The problem at this site on UPF0235 protein EXQ93_01820, from an Alphaproteobacteria bacterium, is getting a grip on a surface rich in small residues. A nanobody has to span a strand, a neighbouring helix and some loops, where exposed backbone and modest nonpolar patches lie beside charged side chains. All structures and binding changes here are computational predictions, unconfirmed by experiment.

Target: MPSGPCTATKDGVLIGFHLQPRASKPGPGPIATDSSGHGVLKARVPAPPTDGRANAALCEMIAKQLGVPKTQVRIERGETSRHKTVLVEGDLLGRCEAWLRDLAG

Starting nanobody: QVQLQESGGGLVQAGGSLRLSCTASGRTSSIVIMGWFRQAPGKEREFVATVVWVIDFTDYADSVKGRFTISRDNAKNTVYLQMNSLKPEDTAVYYCAADTEVSSVRRTDYKYWGQGTQVTVSS

Here is the predicted structure of the unmutated complex.
Amino acid sequence: MPSGPCTATKDGVLIGFHLQPRASKPGPGPIATDSSGHGVLKARVPAPPTDGRANAALCEMIAKQLGVPKTQVRIERGETSRHKTVLVEGDLLGRCEAWLRDLAG
Amino acid sequence: QVQLQESGGGLVQAGGSLRLSCTASGRTSSIVIMGWFRQAPGKEREFVATVVWVIDFTDYADSVKGRFTISRDNAKNTVYLQMNSLKPEDTAVYYCAADTEVSSVRRTDYKYWGQGTQVTVSS
Repeated sequence: MPSGPCTATKDGVLIGFHLQPRASKPGPGPIATDSSGHGVLKARVPAPPTDGRANAALCEMIAKQLGVPKTQVRIERGETSRHKTVLVEGDLLGRCEAWLRDLAG
Repeated sequence: QVQLQESGGGLVQAGGSLRLSCTASGRTSSIVIMGWFRQAPGKEREFVATVVWVIDFTDYADSVKGRFTISRDNAKNTVYLQMNSLKPEDTAVYYCAADTEVSSVRRTDYKYWGQGTQVTVSS
């Protein structure tokens, strides 16, 4: 059974992403899998991939969607890769899962 | 490539029940969603029910909510549609569909489709 994009940890929620920079139509979605069959959320950001700008745009999008300060959202793995794991601090698994359900609906 | 095989269709009297099955085979590890659509003669194909595999999400068309239940058996790569309290209006060819991405579950452009199974509900 493939695991979903969101995983609760003691530090917060880890969310798997596949990032598309330089996108003309930014936004989250669709939900898919990575090459290992694990669930990821595709995300489109307008920012270029250079100088951490795409990463910053991704974290900003996540913070806005979840209603948390940007300082609670950071890249945990994949700083220089399109395949990223993002940490959102706090007990937010329920909110993250509700976001994914809303994107599916 | 993914192949989908439906089974369980047939003739049933109004008020009766049927259980449809759809088994996925081939490169199934990337499938994230499976669902059911139906098409009655002279009508457009319409959404019936769906289950997403990578998150806990199911959805139903309003016309079947409370009467139909979609479920899955991940070990068998199979989804089921339990159809209760069947009405003549449920008569249609039922199609299984699957995709490797979830962007909206009610869309009609899924990547993979089965051949369909006939369900006929007599009054």

Numbering is sequential along each chain, without an antibody scheme. Each round modifies the template, meaning the best design so far.

## Round 1: I55M+F57D

In the nanobody's CDR2, I55 rests on the target helix at L100, and F57 on R101 and A104. The substitutions are predicted to weaken binding sharply, leaving no reliable pose. Trading an aromatic ring for a carboxylate plausibly spoils the helix contact, though methionine may share the blame.

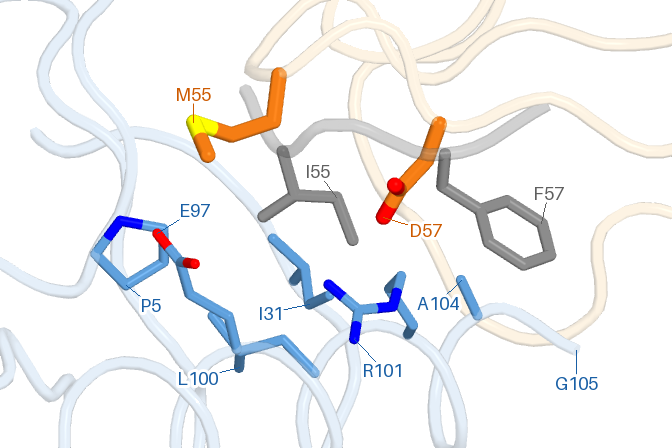
I55M+F57D overlaid on the template's pose near target L100, R101 and A104, with old side chains gray, new ones orange and target residues blue. Here and below, any dashes link polar atoms that lie close in one sampled model; the discussion ignores those that don't recur across predictions.

## Round 2: T100Y+V102F

In CDR3, T100 grazes target I31 to T33, while V102 packs against target I31 and A104 and forms a backbone hydrogen bond with I31. The modelled interface deteriorates. Both aromatics keep the old contacts and others appear nearby, so the contacts don't explain the loss.

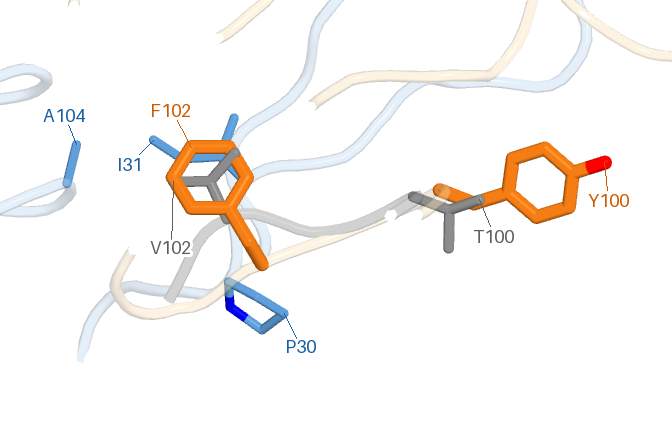
T100Y+V102F by target P30, I31 and A104.

## Round 3: E101D+V102I

Binder E101 lies against target P30 and forms a salt bridge with K42, next to V102 on the target strand. This pair is expected to hurt badly, and no dependable pose emerges. Aspartate keeps the charge but may be too short to reach the lysine.

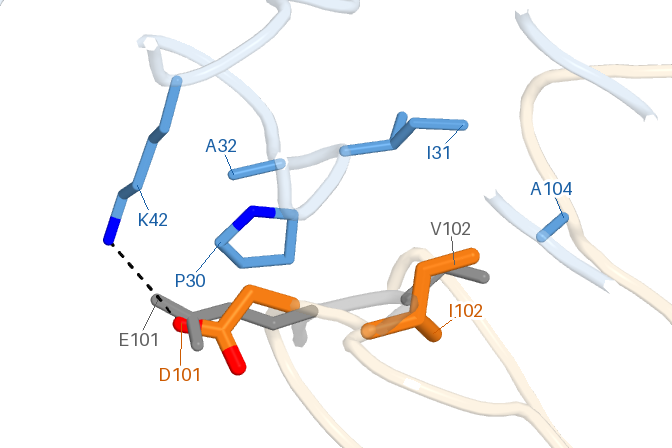
E101D+V102I near target P30, I31 and K42.

## Round 4: V54L+I55H+D56S+E101D

Binder V54 touches target P2 and G39, I55 meets L100, D56 skims R101, and E101 pairs with K42. Predicted binding is far weaker, again without a trustworthy pose. The shortened acid and a polar histidine on the helix are both suspects.

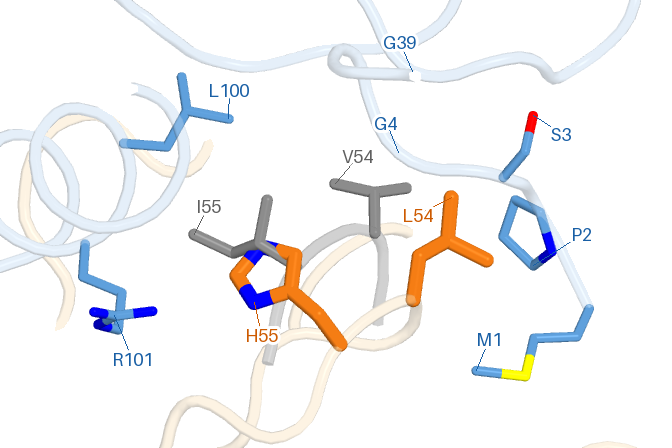
V54L and I55H overlaid on the template's pose near target P2, G39 and L100.

## Round 5: S29K+D56R+S103N

All three positions make only glancing contact: S29 in CDR1 with target T33 and G37, D56 with target R101, and S103 with target P30 and L103. The modelled interface improves, and this becomes the template.

R56 forms a salt bridge with target E97, despite approaching the like-charged R101. N103 packs on target P30, and K29 brushes S35. Binder I55 also gains contact with target I31 and a backbone hydrogen bond to R101. Longer polar side chains seem useful at the rim, but the credit is shared.

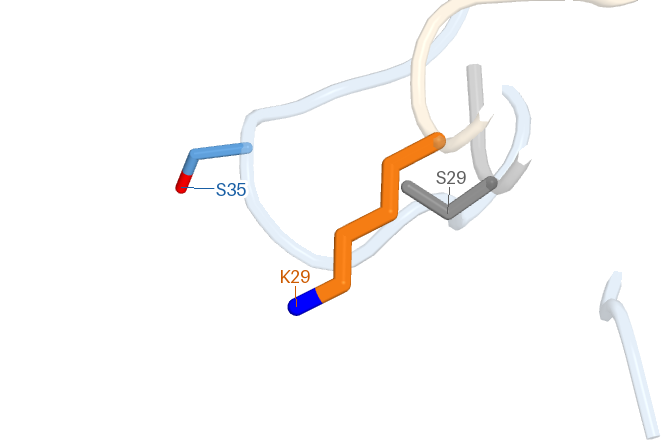
S29K beside target S35.

## Round 6: V54Q+E101M+V102A

Binder V54 sits on target G39, E101 pairs with K42, and V102 fits against I31 and A104. A large drop in binding is predicted. Q54 adds contact with target S3, but methionine loses the salt bridge and alanine keeps only the backbone hydrogen bond. Losing charge pairing and packing together is the likely cost.

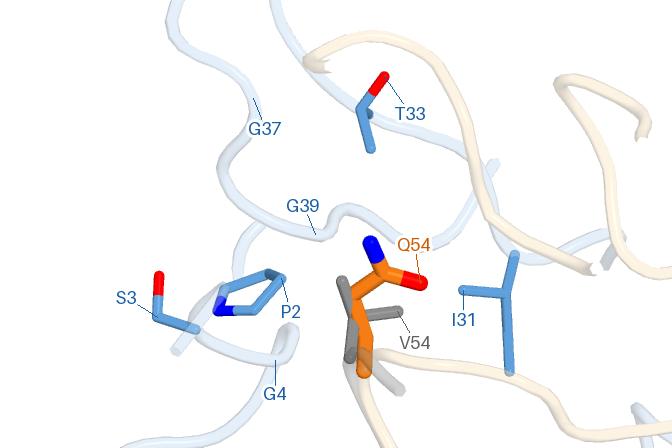
V54Q near target S3, G4 and G39.

## Round 7: V54S+I55L

Binder V54 covers target G39, while I55 contacts I31, L100 and R101. The modelled interface deteriorates severely. S54 exchanges its packing for a backbone hydrogen bond with target G4, and L55 retains only L100. The original branched pair probably fills this space better.

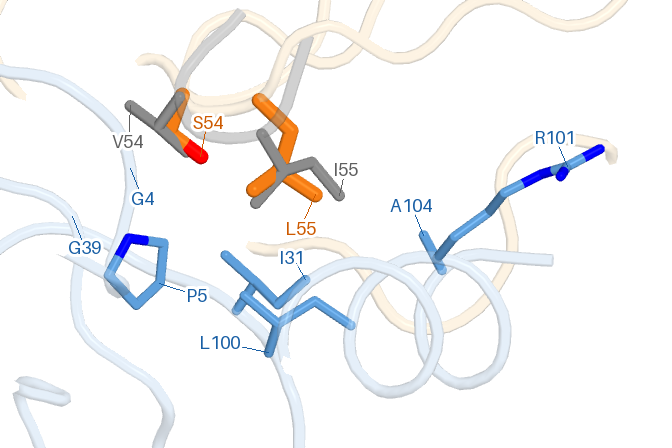
V54S+I55L among target G4, I31, G39 and L100.

## Round 8: W53Y+V102I

Binder W53 leans on target P2, and V102 on I31 and A104. These substitutions are expected to hurt. Both keep their contacts, but binder I55 loses target I31 and its hydrogen bond to R101, suggesting a small shift in seating.

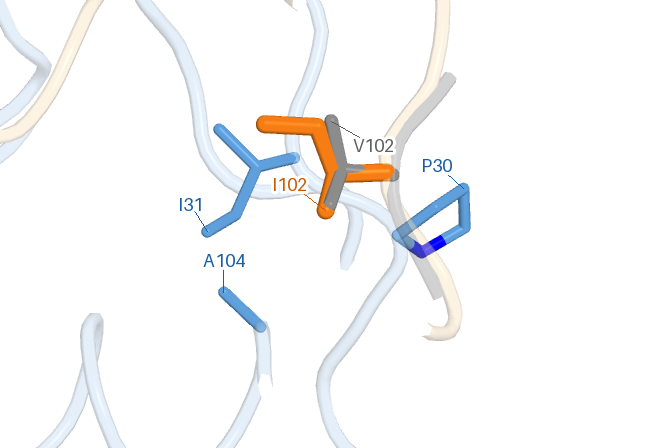
V102I beside target I31 and A104.

## Round 9: R56G+F57L+E101L+S104I

Binder R56 and E101 form salt bridges with target E97 and K42, F57 covers the helix, and S104 grazes its end. The set is predicted to weaken binding greatly, and no reliable pose remains. Removing both ion pairs and the ring is probably too much at once.

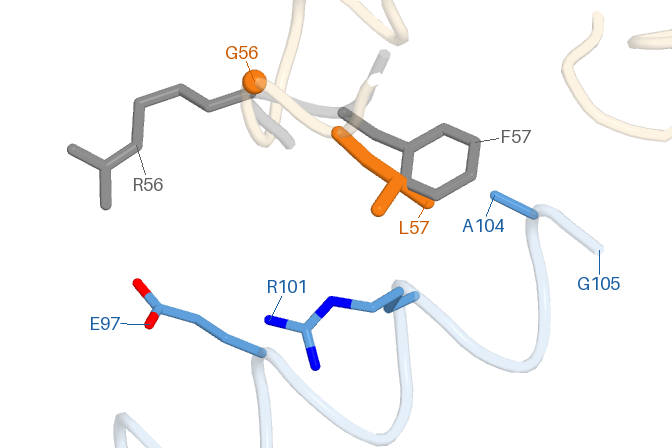
R56G and F57L near target E97, R101 and A104.

## Round 10: K29E+N103S

Binder K29 lightly touches target T33, S35 and G37, and N103 rests on P30. The modelled interface deteriorates. E29 finds no stable partner, S103 only skims P30, and binder R56 loses its salt bridge. This suggests that position 29, 103 or both contributed in round 5.

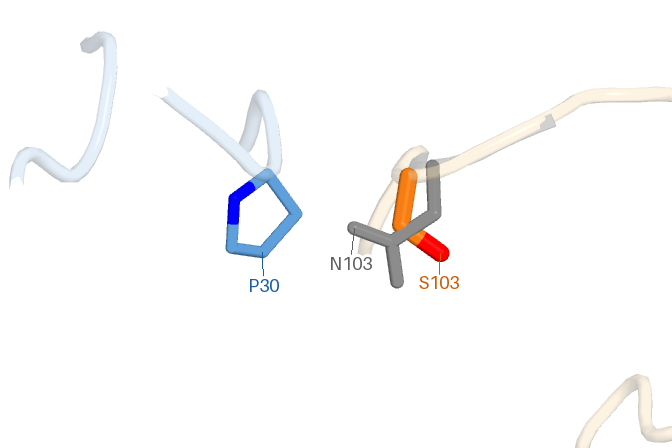
N103S beside target P30.

## Round 11: S30G+I55V

Binder S30 just reaches target T33, while I55 spans I31, L100 and R101. Binding is predicted to weaken. G30 still grazes T33, but V55 loses both its packing and its hydrogen bond with R101. Valine may be a carbon too short, or glycine may loosen CDR1.

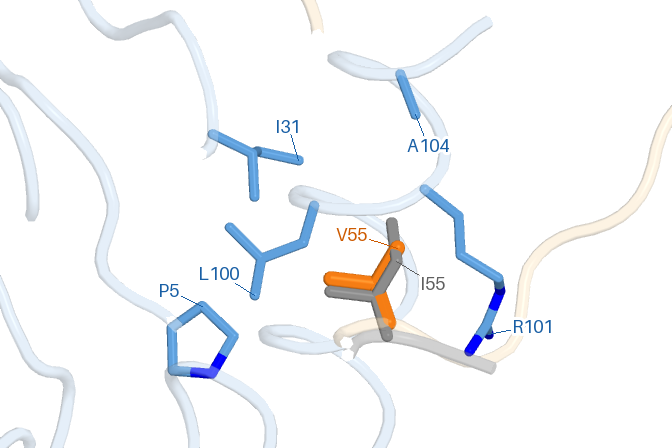
I55V among target I31, L100 and R101.

## Round 12: S30H+W53L

Binder S30 has only its faint contact with target T33, and W53 lies on P2. This pair is expected to help, and it is carried forward.

H30 hydrogen-bonds to target T33 and the D34 backbone and packs on S35, while binder K29 gains a hydrogen bond to the S35 backbone. L53 merely brushes target M1 and P2, and I55 gives up its round 5 gains. The new polar network likely outweighs the lost packing.

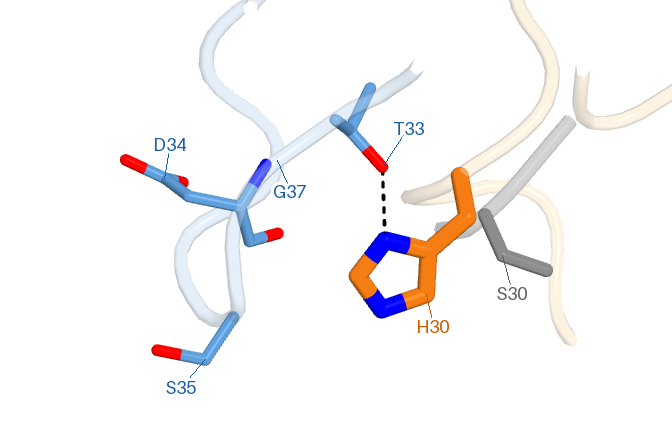
S30H alongside target T33, D34 and S35.

## Round 13: L53E+I55L+R56I

Binder L53 skims target M1 and P2, I55 packs on L100 and R101, and R56 now only grazes R101. The modelled interface deteriorates sharply. E53 has no lasting contact and binder N74 loses target M1, yet L55 gains contacts and I56 still grazes R101. These changes don't clearly account for so large a loss.

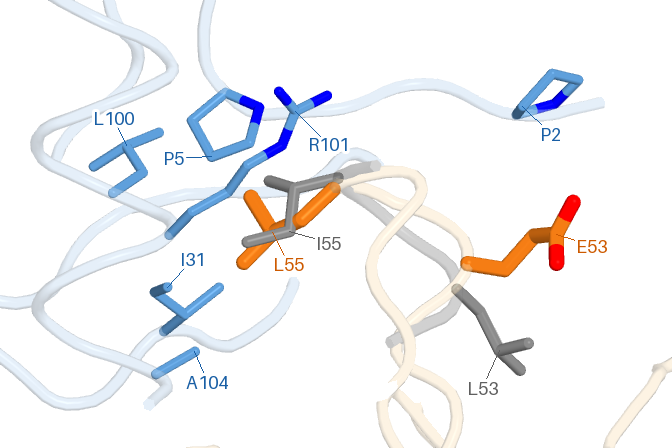
L53E and I55L near target P2, I31, L100 and R101.

## Round 14: V32N+I55F

Binder V32 packs on target A32, and I55 on the helix. The pair is expected to hurt considerably. N32 hardly touches the strand, and although F55 adds target I31, binder V54 loses G39. Asparagine probably suits alanine's methyl group poorly, and the ring may displace CDR2.

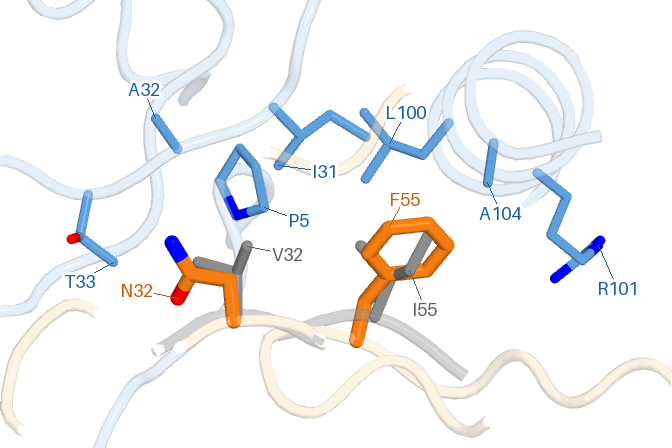
V32N+I55F by target I31, A32, L100 and R101.

## Round 15: F57Y+T100S+V105P+T108G

Binder F57 covers target R101 and A104, and V105 both packs on A104 and shares a backbone hydrogen bond with it. T100 grazes target I31 and A32, and T108 has no steady partner. The set is predicted to strengthen binding and becomes the template.

Y57 extends to target G105. P105 keeps the packing but, lacking an amide hydrogen, loses the hydrogen bond. Contacts at S100 and G108 are unchanged. Wider helix coverage or a stiffer CDR3 could explain the gain.

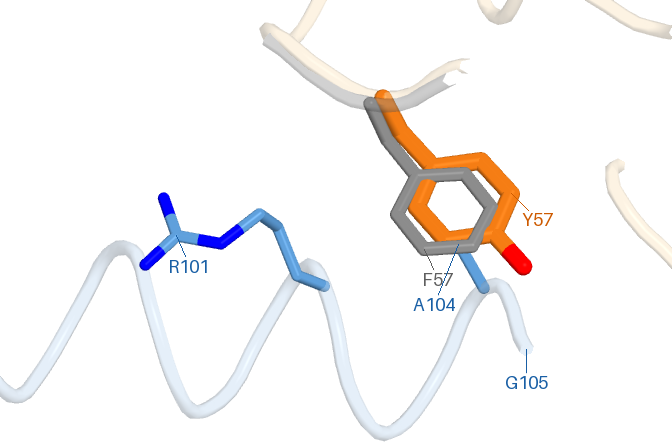
F57Y against target R101, A104 and G105.

## Round 16: R56K+S100T

Binder R56 lightly touches target R101, and S100 skims I31 and A32. Predicted binding is essentially unchanged, so the template stays. The replacements make the same marginal contacts, suggesting that both positions tolerate conservative swaps.

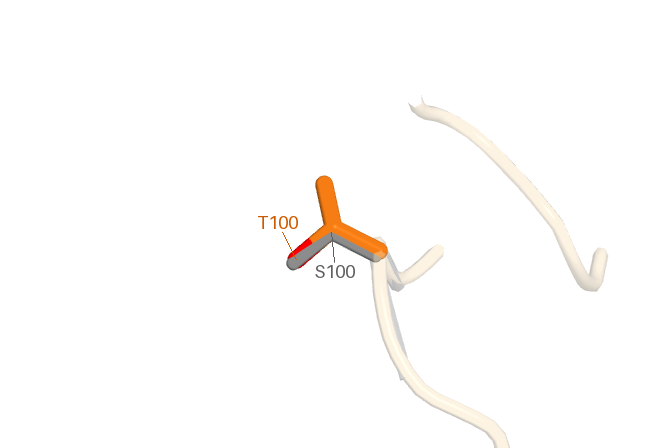
S100T, with no target residue close enough to be drawn.

## The final design and what the target wants

The best design comes from round 15 and carries S29K+S30H+W53L+D56R+F57Y+T100S+S103N+V105P+T108G. It has a confidently modelled interface and is predicted to bind far better than the start.

Final nanobody: QVQLQESGGGLVQAGGSLRLSCTASGRTKHIVIMGWFRQAPGKEREFVATVVLVIRYTDYADSVKGRFTISRDNAKNTVYLQMNSLKPEDTAVYYCAADSEVNSPRRGDYKYWGQGTQVTVSS

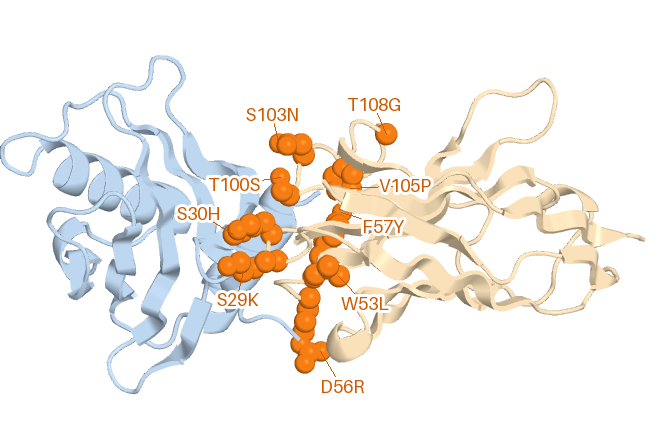
The final complex, with the target pale blue, the nanobody pale orange and side chains that differ from the start as orange spheres.

The predictions favor a compact nonpolar core: binder V32 on target A32 and T33, V54 on G39, I55 on L100 and R101, and V102 on I31 and A104, with its backbone bonded to the strand. Binder E101 supplies the salt bridge to target K42. Every variant altering one of these five fared worse, although none was changed alone.

Around that core, the models favor an aromatic at binder position 57 and proline at 105 against the helix end, plus K29 and H30 hydrogen-bonding along target T33 to S35. Tryptophan at binder position 53 appears dispensable. They argue against shortening or neutralizing binder E101, resizing the core side chains or making them polar, and placing acids at binder positions 29, 53 or 57.